# Editing an antibody Fv against quinol monooxygenase YgiN

Target, Streptomyces YgiN: MNALNKPQEDLRTTVVIAGRVFVPVEEVETFVAEARATSYPLAAANPGNVLMSFCVEDAATGAVTVLEQWTSQEALDRHVATPEITALLTAWGPRIRNEVRRFDVDETDLRS

Starting Fv: VH: EVQLVESGGGLVQPGGSLRLSCAASGFDISDYFMHWVRQAPGKGLEWVGWIDLYADSTDYADSVKGRFTISADTSKNTAYLQMNSLRAEDTAVYYCARLSVGRGYWGQGTLVTVSS VL: DIQMTQSPSSLSASVGDRVTITCRASQDIIGELAWYQQKPGKAPKLLIYSADKLKSGVPSRFSGSGSGTDFTLTISSLQPEDFATYYCQQQFLVSRTFGQGTKVEIK

Predicted starting complex, target first:
């Protein structure tokens, strides 16, 4: 897509998941270890995954940065539909405060 | 154009079986999750299940597990809902749908009536 | 499965009224919530996705808000074509479960 054309409504768009989760301080390392152990191999096997990252931002506050990039919503849906990922989300959901957001993006390079 | 057309609804007795079809055009069903959603007369929408042809997997609402099966024929670009052991509470308009975030495409629905 | 609970189940309103419908999820769904409109004999029509993003072609009098478990659909000035039933739908899990619906009727 260039700047002079409208994207078609049914075009697949890149999806970015970005933000922070806040985990109880005593659980932050366990959360990151479990998220990585479950998510990284499954994301690597999904050809629609571009990037998957869970990193401790600040252990003292329990802050974990989440960054994911997917070539399409359907690729993300396949990831979420995986039983191990569903279980991870279900187990940790009640124990974290989630400030992650979803973005539909058109890719451009930095020099444009 | 994305279009979805359901067919195969009708009257069936309790305990009977029926197969619904969802003919898709304007996209390849092997690229998307395909959903079935039903609506009993005068009632709300109830998600029934999905099929993902890419991963060859399905999932179902508890109310229909073990009785309903979703399948597809990619050569006809058509999804199917096989309904077995039908009960009166299965009476509904059945929709097939592509329910991606930001894009909701639905067929017109087909009525299934389960009655003695 | 994630249960979605709408309130109210029905309401009566006049053209020009501000209408507010709420939806509560049984667990945190962040902002992965859609609002659908359905008229009798028709398939549902997507209005809002990701809690607050308006689908292309939907009038700006429709707006959504909320995150986590509590969400709101607002119609700022009700029009004759807005008398319909409205459903919220969670999009956090692929099992796209719906609220029970809110019927908006002519007063």
């Amino acid at each position: 897509m260039n700047a002079l054309n409208k994207p078609q409504e049914d075009l697949r768009t890149t999806v970015v998941i970005a933000g922070r989760v806040f985990v109880p301080v005593e659980e932050v390392e366990t959360f990151v270890a479990e998220a990585r152990a479950t998510s990284y191999p499954l994301a690597a096997a999904n050809p629609g995954n571009v990037l998957m990252s869970f990193c401790v931002e600040d252990a003292a506050t329990g802050a974990v940065t989440v960054l994911e990039q997917w070539t399409s919503q359907e690729a993300l849906d396949r990831h979420v539909a995986t039983p191990e990922i569903t279980a991870l989300l279900t187990a940790w959901g009640p124990r974290i405060r989630n400030e992650v957001r979803r973005f539909d993006v058109d890719e451009t390079d930095l020099r444009s | 154009e994305v279009q979805l057309v359901e067919s195969g609804g009708g009257l069936v007795q309790p305990g009977g079986s029926l197969r619904l079809s969802c003919a898709a055009s304007g996209f390849d069903i092997s690229d998307y999750f395909m959903h079935w959603v039903r609506q009993a007369p005068g009632k709300g929408l109830e998600w029934v299940g999905w099929i993902d042809l890419y991963a060859d997997s399905t999932d179902y609402a508890d109310s229909v597990k073990g009785r309903f099966t979703i399948s597809a024929d990619t050569s006809k670009n058509t999804a199917y809902l096989q309904m077995n052991s039908l009960r009166a509470e299965d009476t509904a308009v059945y929709y097939c749908a592509r329910l991606s975030v930001g894009r909701g495409y639905w067929g017109q629905g087909t009525l299934v009536t389960v009655s003695s | 499965d994630i249960q979605m609970t709408q309130s109210p189940s029905s309401l009566s309103a006049s053209v020009g009224d501000r209408v507010t419908i709420t939806c509560r999820a049984s667990q945190d769904i962040i902002g992965e919530l859609a609002w659908y409109q359905q008229k009798p004999g028709k398939a549902p029509k997507l209005l809002i996705y990701s809690a607050d993003k308006l689908k292309s072609g939907v009038p700006s009098r429709f707006s959504g808000s909320g995150s986590g478990t509590d969400f709101t659909l607002t119609i700022s000035s009700l029009q004759p074509e807005d008398f319909a039933t409205y459903y919220c739908q969670q999009q956090f899990l692929v099992s796209r479960t719906f609220g029970q619906g809110t019927k908006v009727e002519i007063k």

The site centers on a helical stretch from Q73 to T90, flanked by N98 in a loop and V100, R102 and D104 in a strand. It mixes charged side chains (E74, D77, R78) with nonpolar ones (V80, A81, L89). Binder residues are marked VH or VL, unmarked residues belong to the target, and numbering is sequential along each chain. All structures and binding outcomes here come from computation, not experiment.

## Design 1: VH D31H/R103S

If the starting binder is edited by VH D31H/R103S, it is predicted to bind more strongly. In CDR-H1, histidine grazes E74 as aspartate did, perhaps with less charge repulsion. In CDR-H3, serine gives up arginine's faint contact with Q8 and E9. The two effects are not separated, and both edits carry forward as the running best.

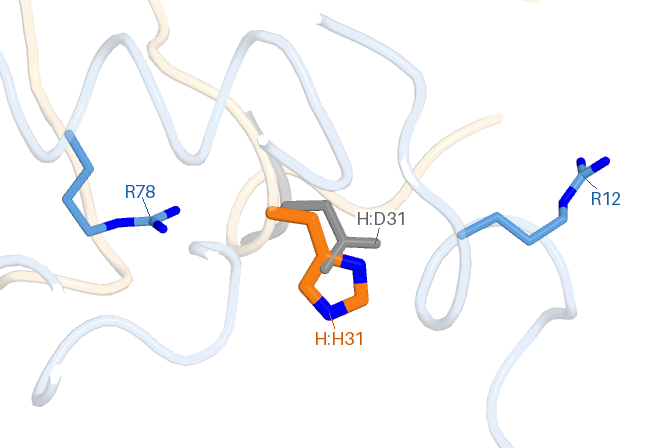
VH D31H with target R12 and R78, showing the old side chain in gray, the new in orange and target residues in blue. Here and below, any dashes link polar atoms that lie close in one sampled model; the text follows the consensus of the predictions, so the two can differ.

## Design 2: VH S100E / VL Y49S

Given VH S100E / VL Y49S, the binder is expected to bind far worse. VH S100 in CDR-H3 hydrogen-bonds to E74, whereas glutamate puts a negative charge beside that acid, a plausible penalty. The VL framework edit also removes a light touch on D104. Neither is kept.

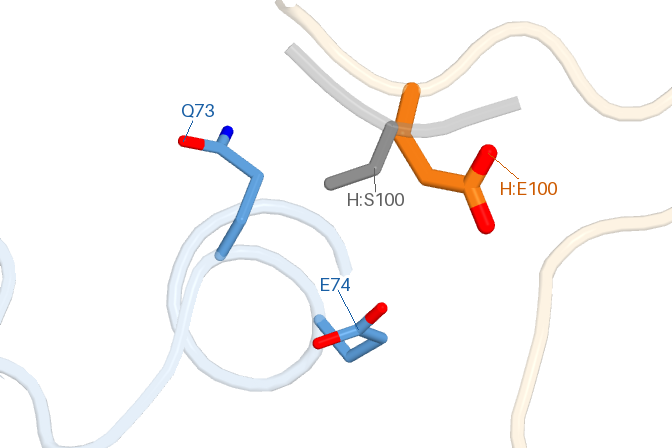
VH S100E with target Q73 and E74.

## Design 3: VH V101L / VL F92Y

Carrying VH V101L / VL F92Y, the binder forms a predicted interaction far weaker than that of the running best. Leucine in CDR-H3 still meets Q73 and R102, and tyrosine in CDR-L3 still meets L89. CDR-L1 even gains contacts with G93 and N98, so the contacts leave this loss unexplained. Both edits are dropped.

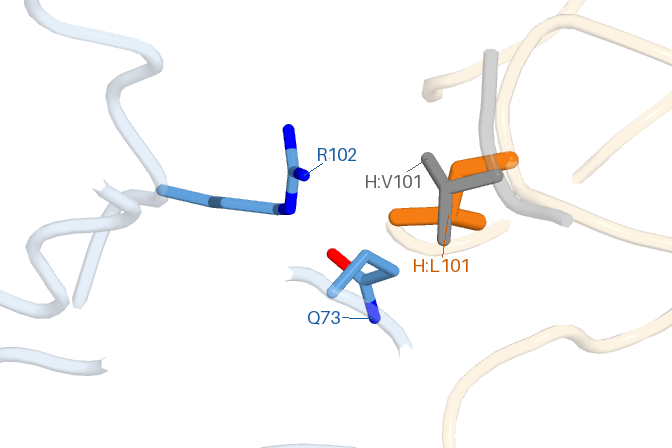
VH V101L with target Q73 and R102.

## Design 4: VH Y54R / VL Y49S

Were the binder to take on VH Y54R / VL Y49S, the expected result would be weaker binding. VH Y54 in CDR-H2 lies against R78. Arginine keeps that contact but brings like charges together, which may be unfavorable. The VL touch on D104 and the hydrogen bond from VH S100 to E74 also disappear. The running best stands.

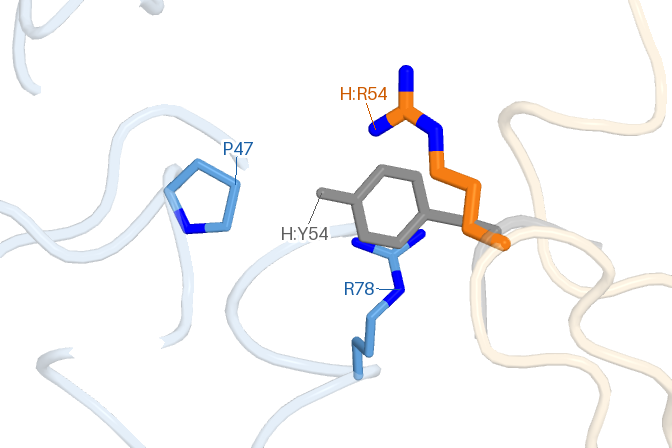
VH Y54R with target P47 and R78.

## Design 5: VH Y32W/V101I

With VH Y32W/V101I in place, the modelled binder engages the target worse than the running best does. Tryptophan in CDR-H1 rests on E74 as tyrosine did, and isoleucine retains Q73 and R102. The added bulk finds no new partners, though the source of the loss is unclear. Neither edit stays.

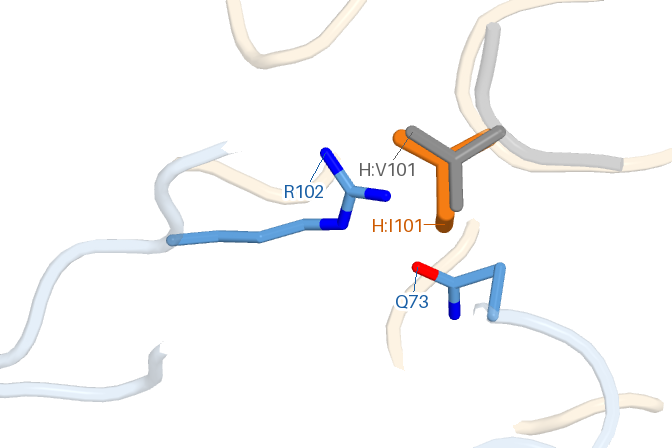
VH V101I with target Q73 and R102.

## Design 6: VH S103R

VH S103R, which restores the starting arginine, makes predicted binding worse. Neither side chain holds a steady target contact here, and VL D28 gains a hydrogen bond to the N98 backbone. Serine's advantage may therefore be indirect, perhaps through the shape of CDR-H3. Serine stays.

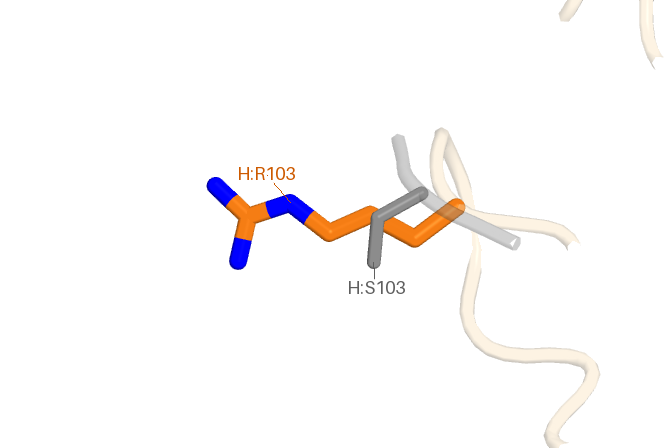
VH S103R, with no target residue close enough to be drawn.

## Design 7: VH V101L / VL E32W

If the binder is edited by VH V101L / VL E32W, it is expected to bind far less strongly. VL E32 in CDR-L1 leans on R102, and tryptophan additionally reaches I17 and L76. VH L101 keeps valine's partners, while around R78, VH D52 gains packing and VH A55 loses it. Both designs with VH V101L fare very poorly, casting suspicion on leucine without isolating it. The pair is discarded.

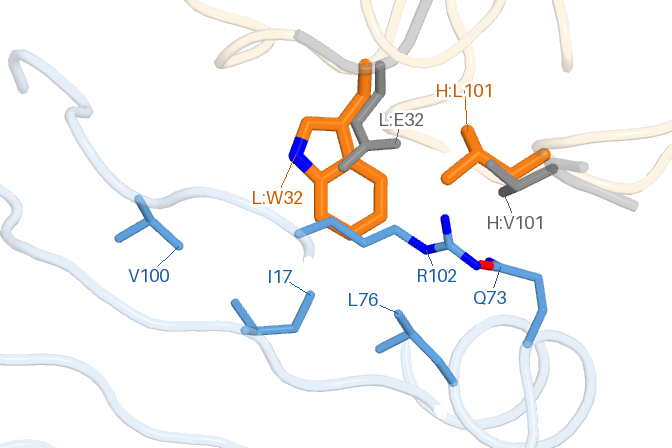
VL E32W and VH V101L with target I17, Q73, L76, V100 and R102.

## Design 8: VL E32L

Given VL E32L alone, the binder is predicted to bind better. Glutamate lies against R102 without forming a salt bridge, and leucine keeps the same partner. A nonpolar side chain may suit the aliphatic part of that arginine while avoiding the cost of burying a charge. This becomes the running best.

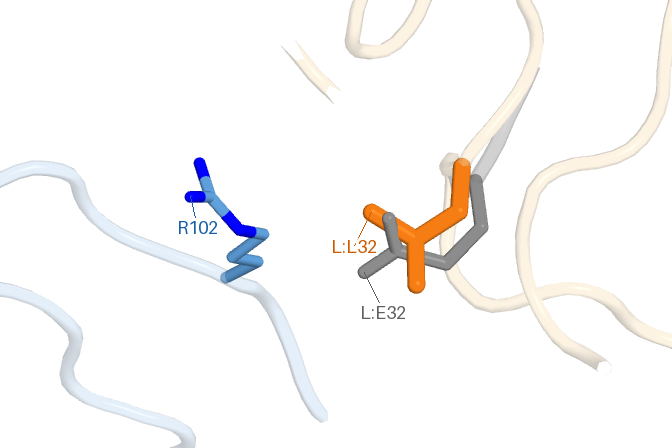
VL E32L with target R102.

## Design 9: VL D28Y/L32W

Carrying VL D28Y/L32W, the binder makes a weaker computed interaction than the running best. In CDR-L1, tyrosine keeps the N98 contact and hydrogen-bonds to its backbone, while tryptophan trades R102 for I17. VL K53 gains a hydrogen bond to the R102 backbone. Lost packing against R102 may outweigh the new bonds. Neither edit is retained.

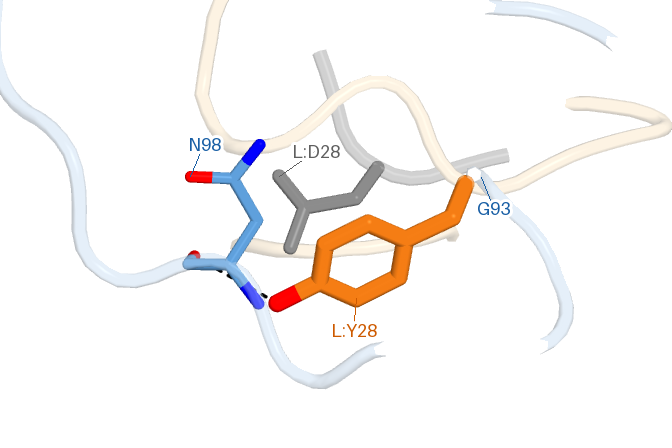
VL D28Y with target G93 and N98.

## Design 10: VH Y54S/V101T

Were the binder to take on VH Y54S/V101T, predicted binding would decline. Serine replaces ring packing against R78 with a hydrogen bond. Threonine keeps valine's contacts and adds a hydrogen bond to Q73. Such bonds compete with water, so they may not repay the lost nonpolar surface. The running best is unchanged.

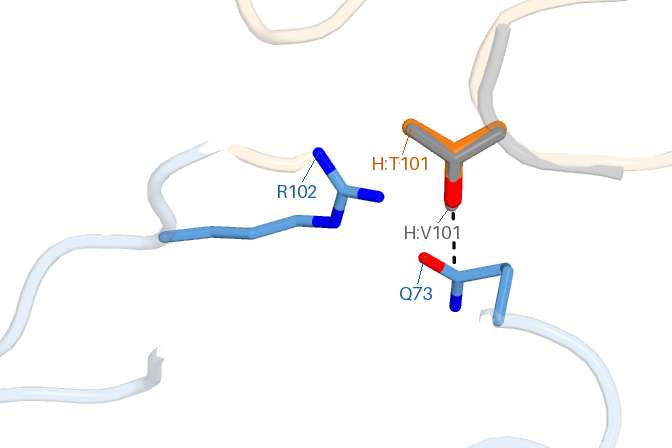
VH V101T with target Q73 and R102.

## Design 11: VH Y54A / VL S50I

With VH Y54A / VL S50I in place, the target is predicted to be engaged about as well as by the running best. Alanine only brushes R78, while isoleucine in CDR-L2 turns a marginal contact with R102 into packing. The changes may cancel, or each may matter little. Neither is adopted.

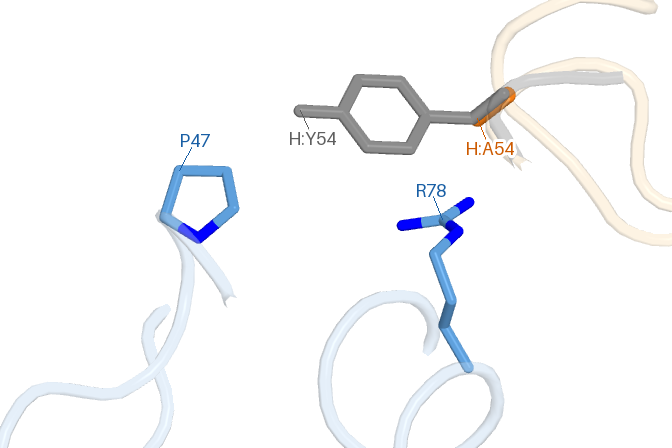
VH Y54A with target P47 and R78.

## Design 12: VH F33I / VL L32F

VH F33I / VL L32F makes modelled binding far worse. VH F33 in CDR-H1 spans D77, R78 and A81, but isoleucine misses A81. VL F32 keeps R102 and adds I17. The VH H31 backbone gains a hydrogen bond to R78, yet VH A55 leaves R78 and VL V94 leaves D77. Either edit could be disturbing the fit along the helix, and both are dropped.

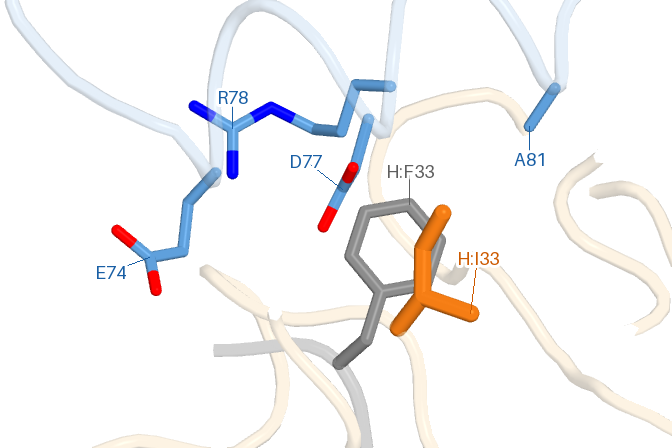
VH F33I with target E74, D77, R78 and A81.

## Design 13: VH Y54G / VL L93R

If the binder is edited by VH Y54G / VL L93R, it is predicted to bind far less strongly. The complex cannot be placed reliably, so the new contacts are unknown. Glycine removes the ring that meets R78, and arginine puts a charge in CDR-L3 where leucine skims nonpolar V80 and L89. Either could contribute, and neither is kept.

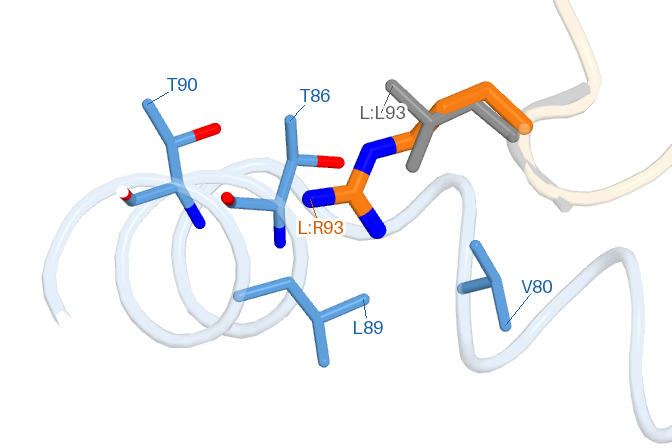
VL L93R, laid onto the earlier design's pose, with target V80, T86, L89 and T90.

## Design 14: VH V101Q

Given VH V101Q, the binder is expected to bind worse. Glutamine meets Q73 and R102 just as valine does, so the partners alone do not explain it. Together with the leucine, isoleucine and threonine designs, this isolated edit suggests that the spot prefers a small nonpolar side chain. Valine stays.

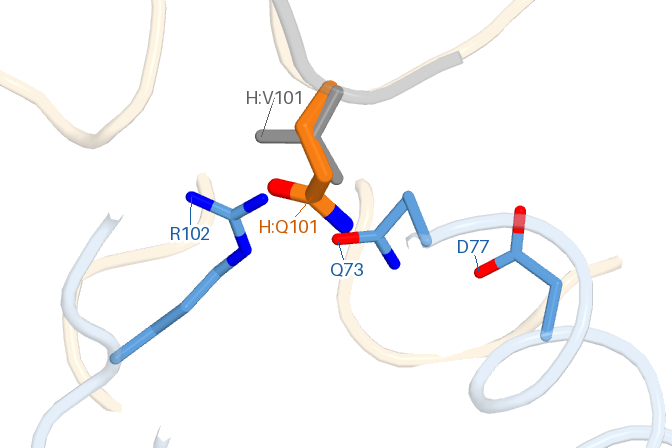
VH V101Q with target Q73, D77 and R102.

## Design 15: VH F33H / VL D28Q

Carrying VH F33H / VL D28Q, the binder forms a far weaker predicted interaction than the running best. Its position on the target is too uncertain to read contacts. The edits replace the phenyl ring over D77, R78 and A81 with a smaller, polar ring, and alter the side chain beside N98. Losing phenylalanine is a plausible but unisolated cause. Both edits are set aside.

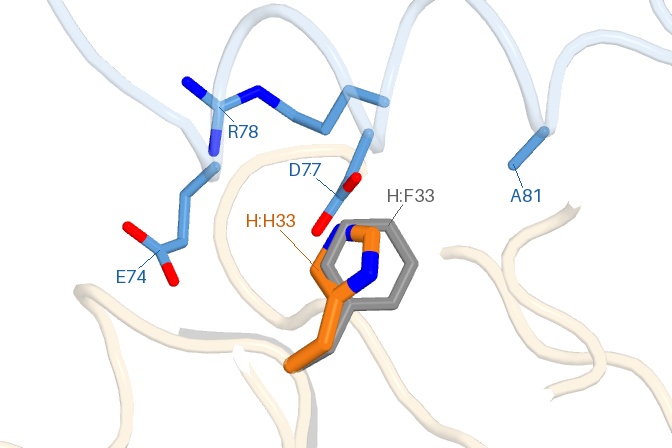
VH F33H with target E74, D77, R78 and A81.

## Design 16: VH S103R / VL L93W

Were the binder to take on VH S103R / VL L93W, the expected result would be improved binding. Where leucine only skims V80 and L89, tryptophan settles against V80, T86 and L89, although VL V94 loses A81. VH R103 has no steady target contact and was unfavorable alone in design 6, so the gain probably comes from tryptophan covering this largely nonpolar patch. Both edits are kept.

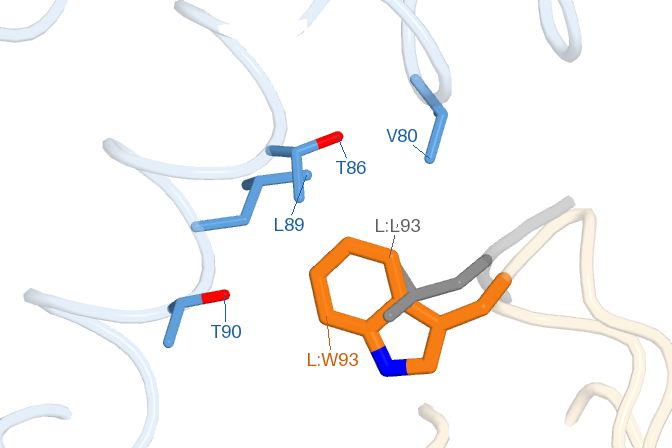
VL L93W with target V80, T86, L89 and T90.

## The resulting Fv

Design 16 is the overall best: VH: EVQLVESGGGLVQPGGSLRLSCAASGFDISHYFMHWVRQAPGKGLEWVGWIDLYADSTDYADSVKGRFTISADTSKNTAYLQMNSLRAEDTAVYYCARLSVGRGYWGQGTLVTVSS VL: DIQMTQSPSSLSASVGDRVTITCRASQDIIGLLAWYQQKPGKAPKLLIYSADKLKSGVPSRFSGSGSGTDFTLTISSLQPEDFATYYCQQQFWVSRTFGQGTKVEIK

It differs from the start by VH D31H and VL E32L/L93W, with VH position 103 back at arginine. Its modelled interface is confident, and its predicted binding is far better than the start's.

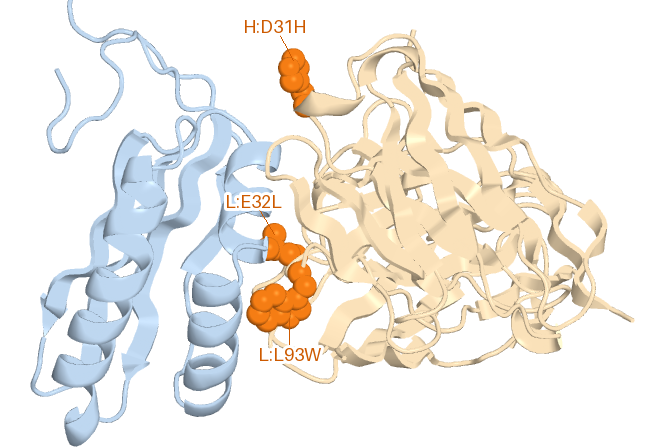
The final complex, with the target in pale blue, the binder in pale orange and side chains that differ from the start as orange spheres.

## What this target wants

The predictions favor aromatic cover along the helical face: VH Y32 on E74, VH F33 on D77 and R78, VH W50 on A81, VL F92 on L89, and VL W93 across V80, T86 and L89. Salt bridges from VH D52 to R78 and VL R96 to D77 are present at both start and finish, though never tested by an edit. VH Y54 also covers R78, but alanine is tolerated there alongside VL S50I.

Around R102, the predictions favor modest nonpolar side chains, namely VH V101 and VL L32, with VL I30 nearby on N98 and V100.

They disfavor glutamine at VH 101. With less certainty, because the edits came in pairs, they also disfavor other replacements of VH V101 or VH F33, aromatics at VL 32, a charge facing V80 and L89, and like charges beside E74 or R78. Extra contacts or hydrogen bonds alone do not guarantee better predicted binding.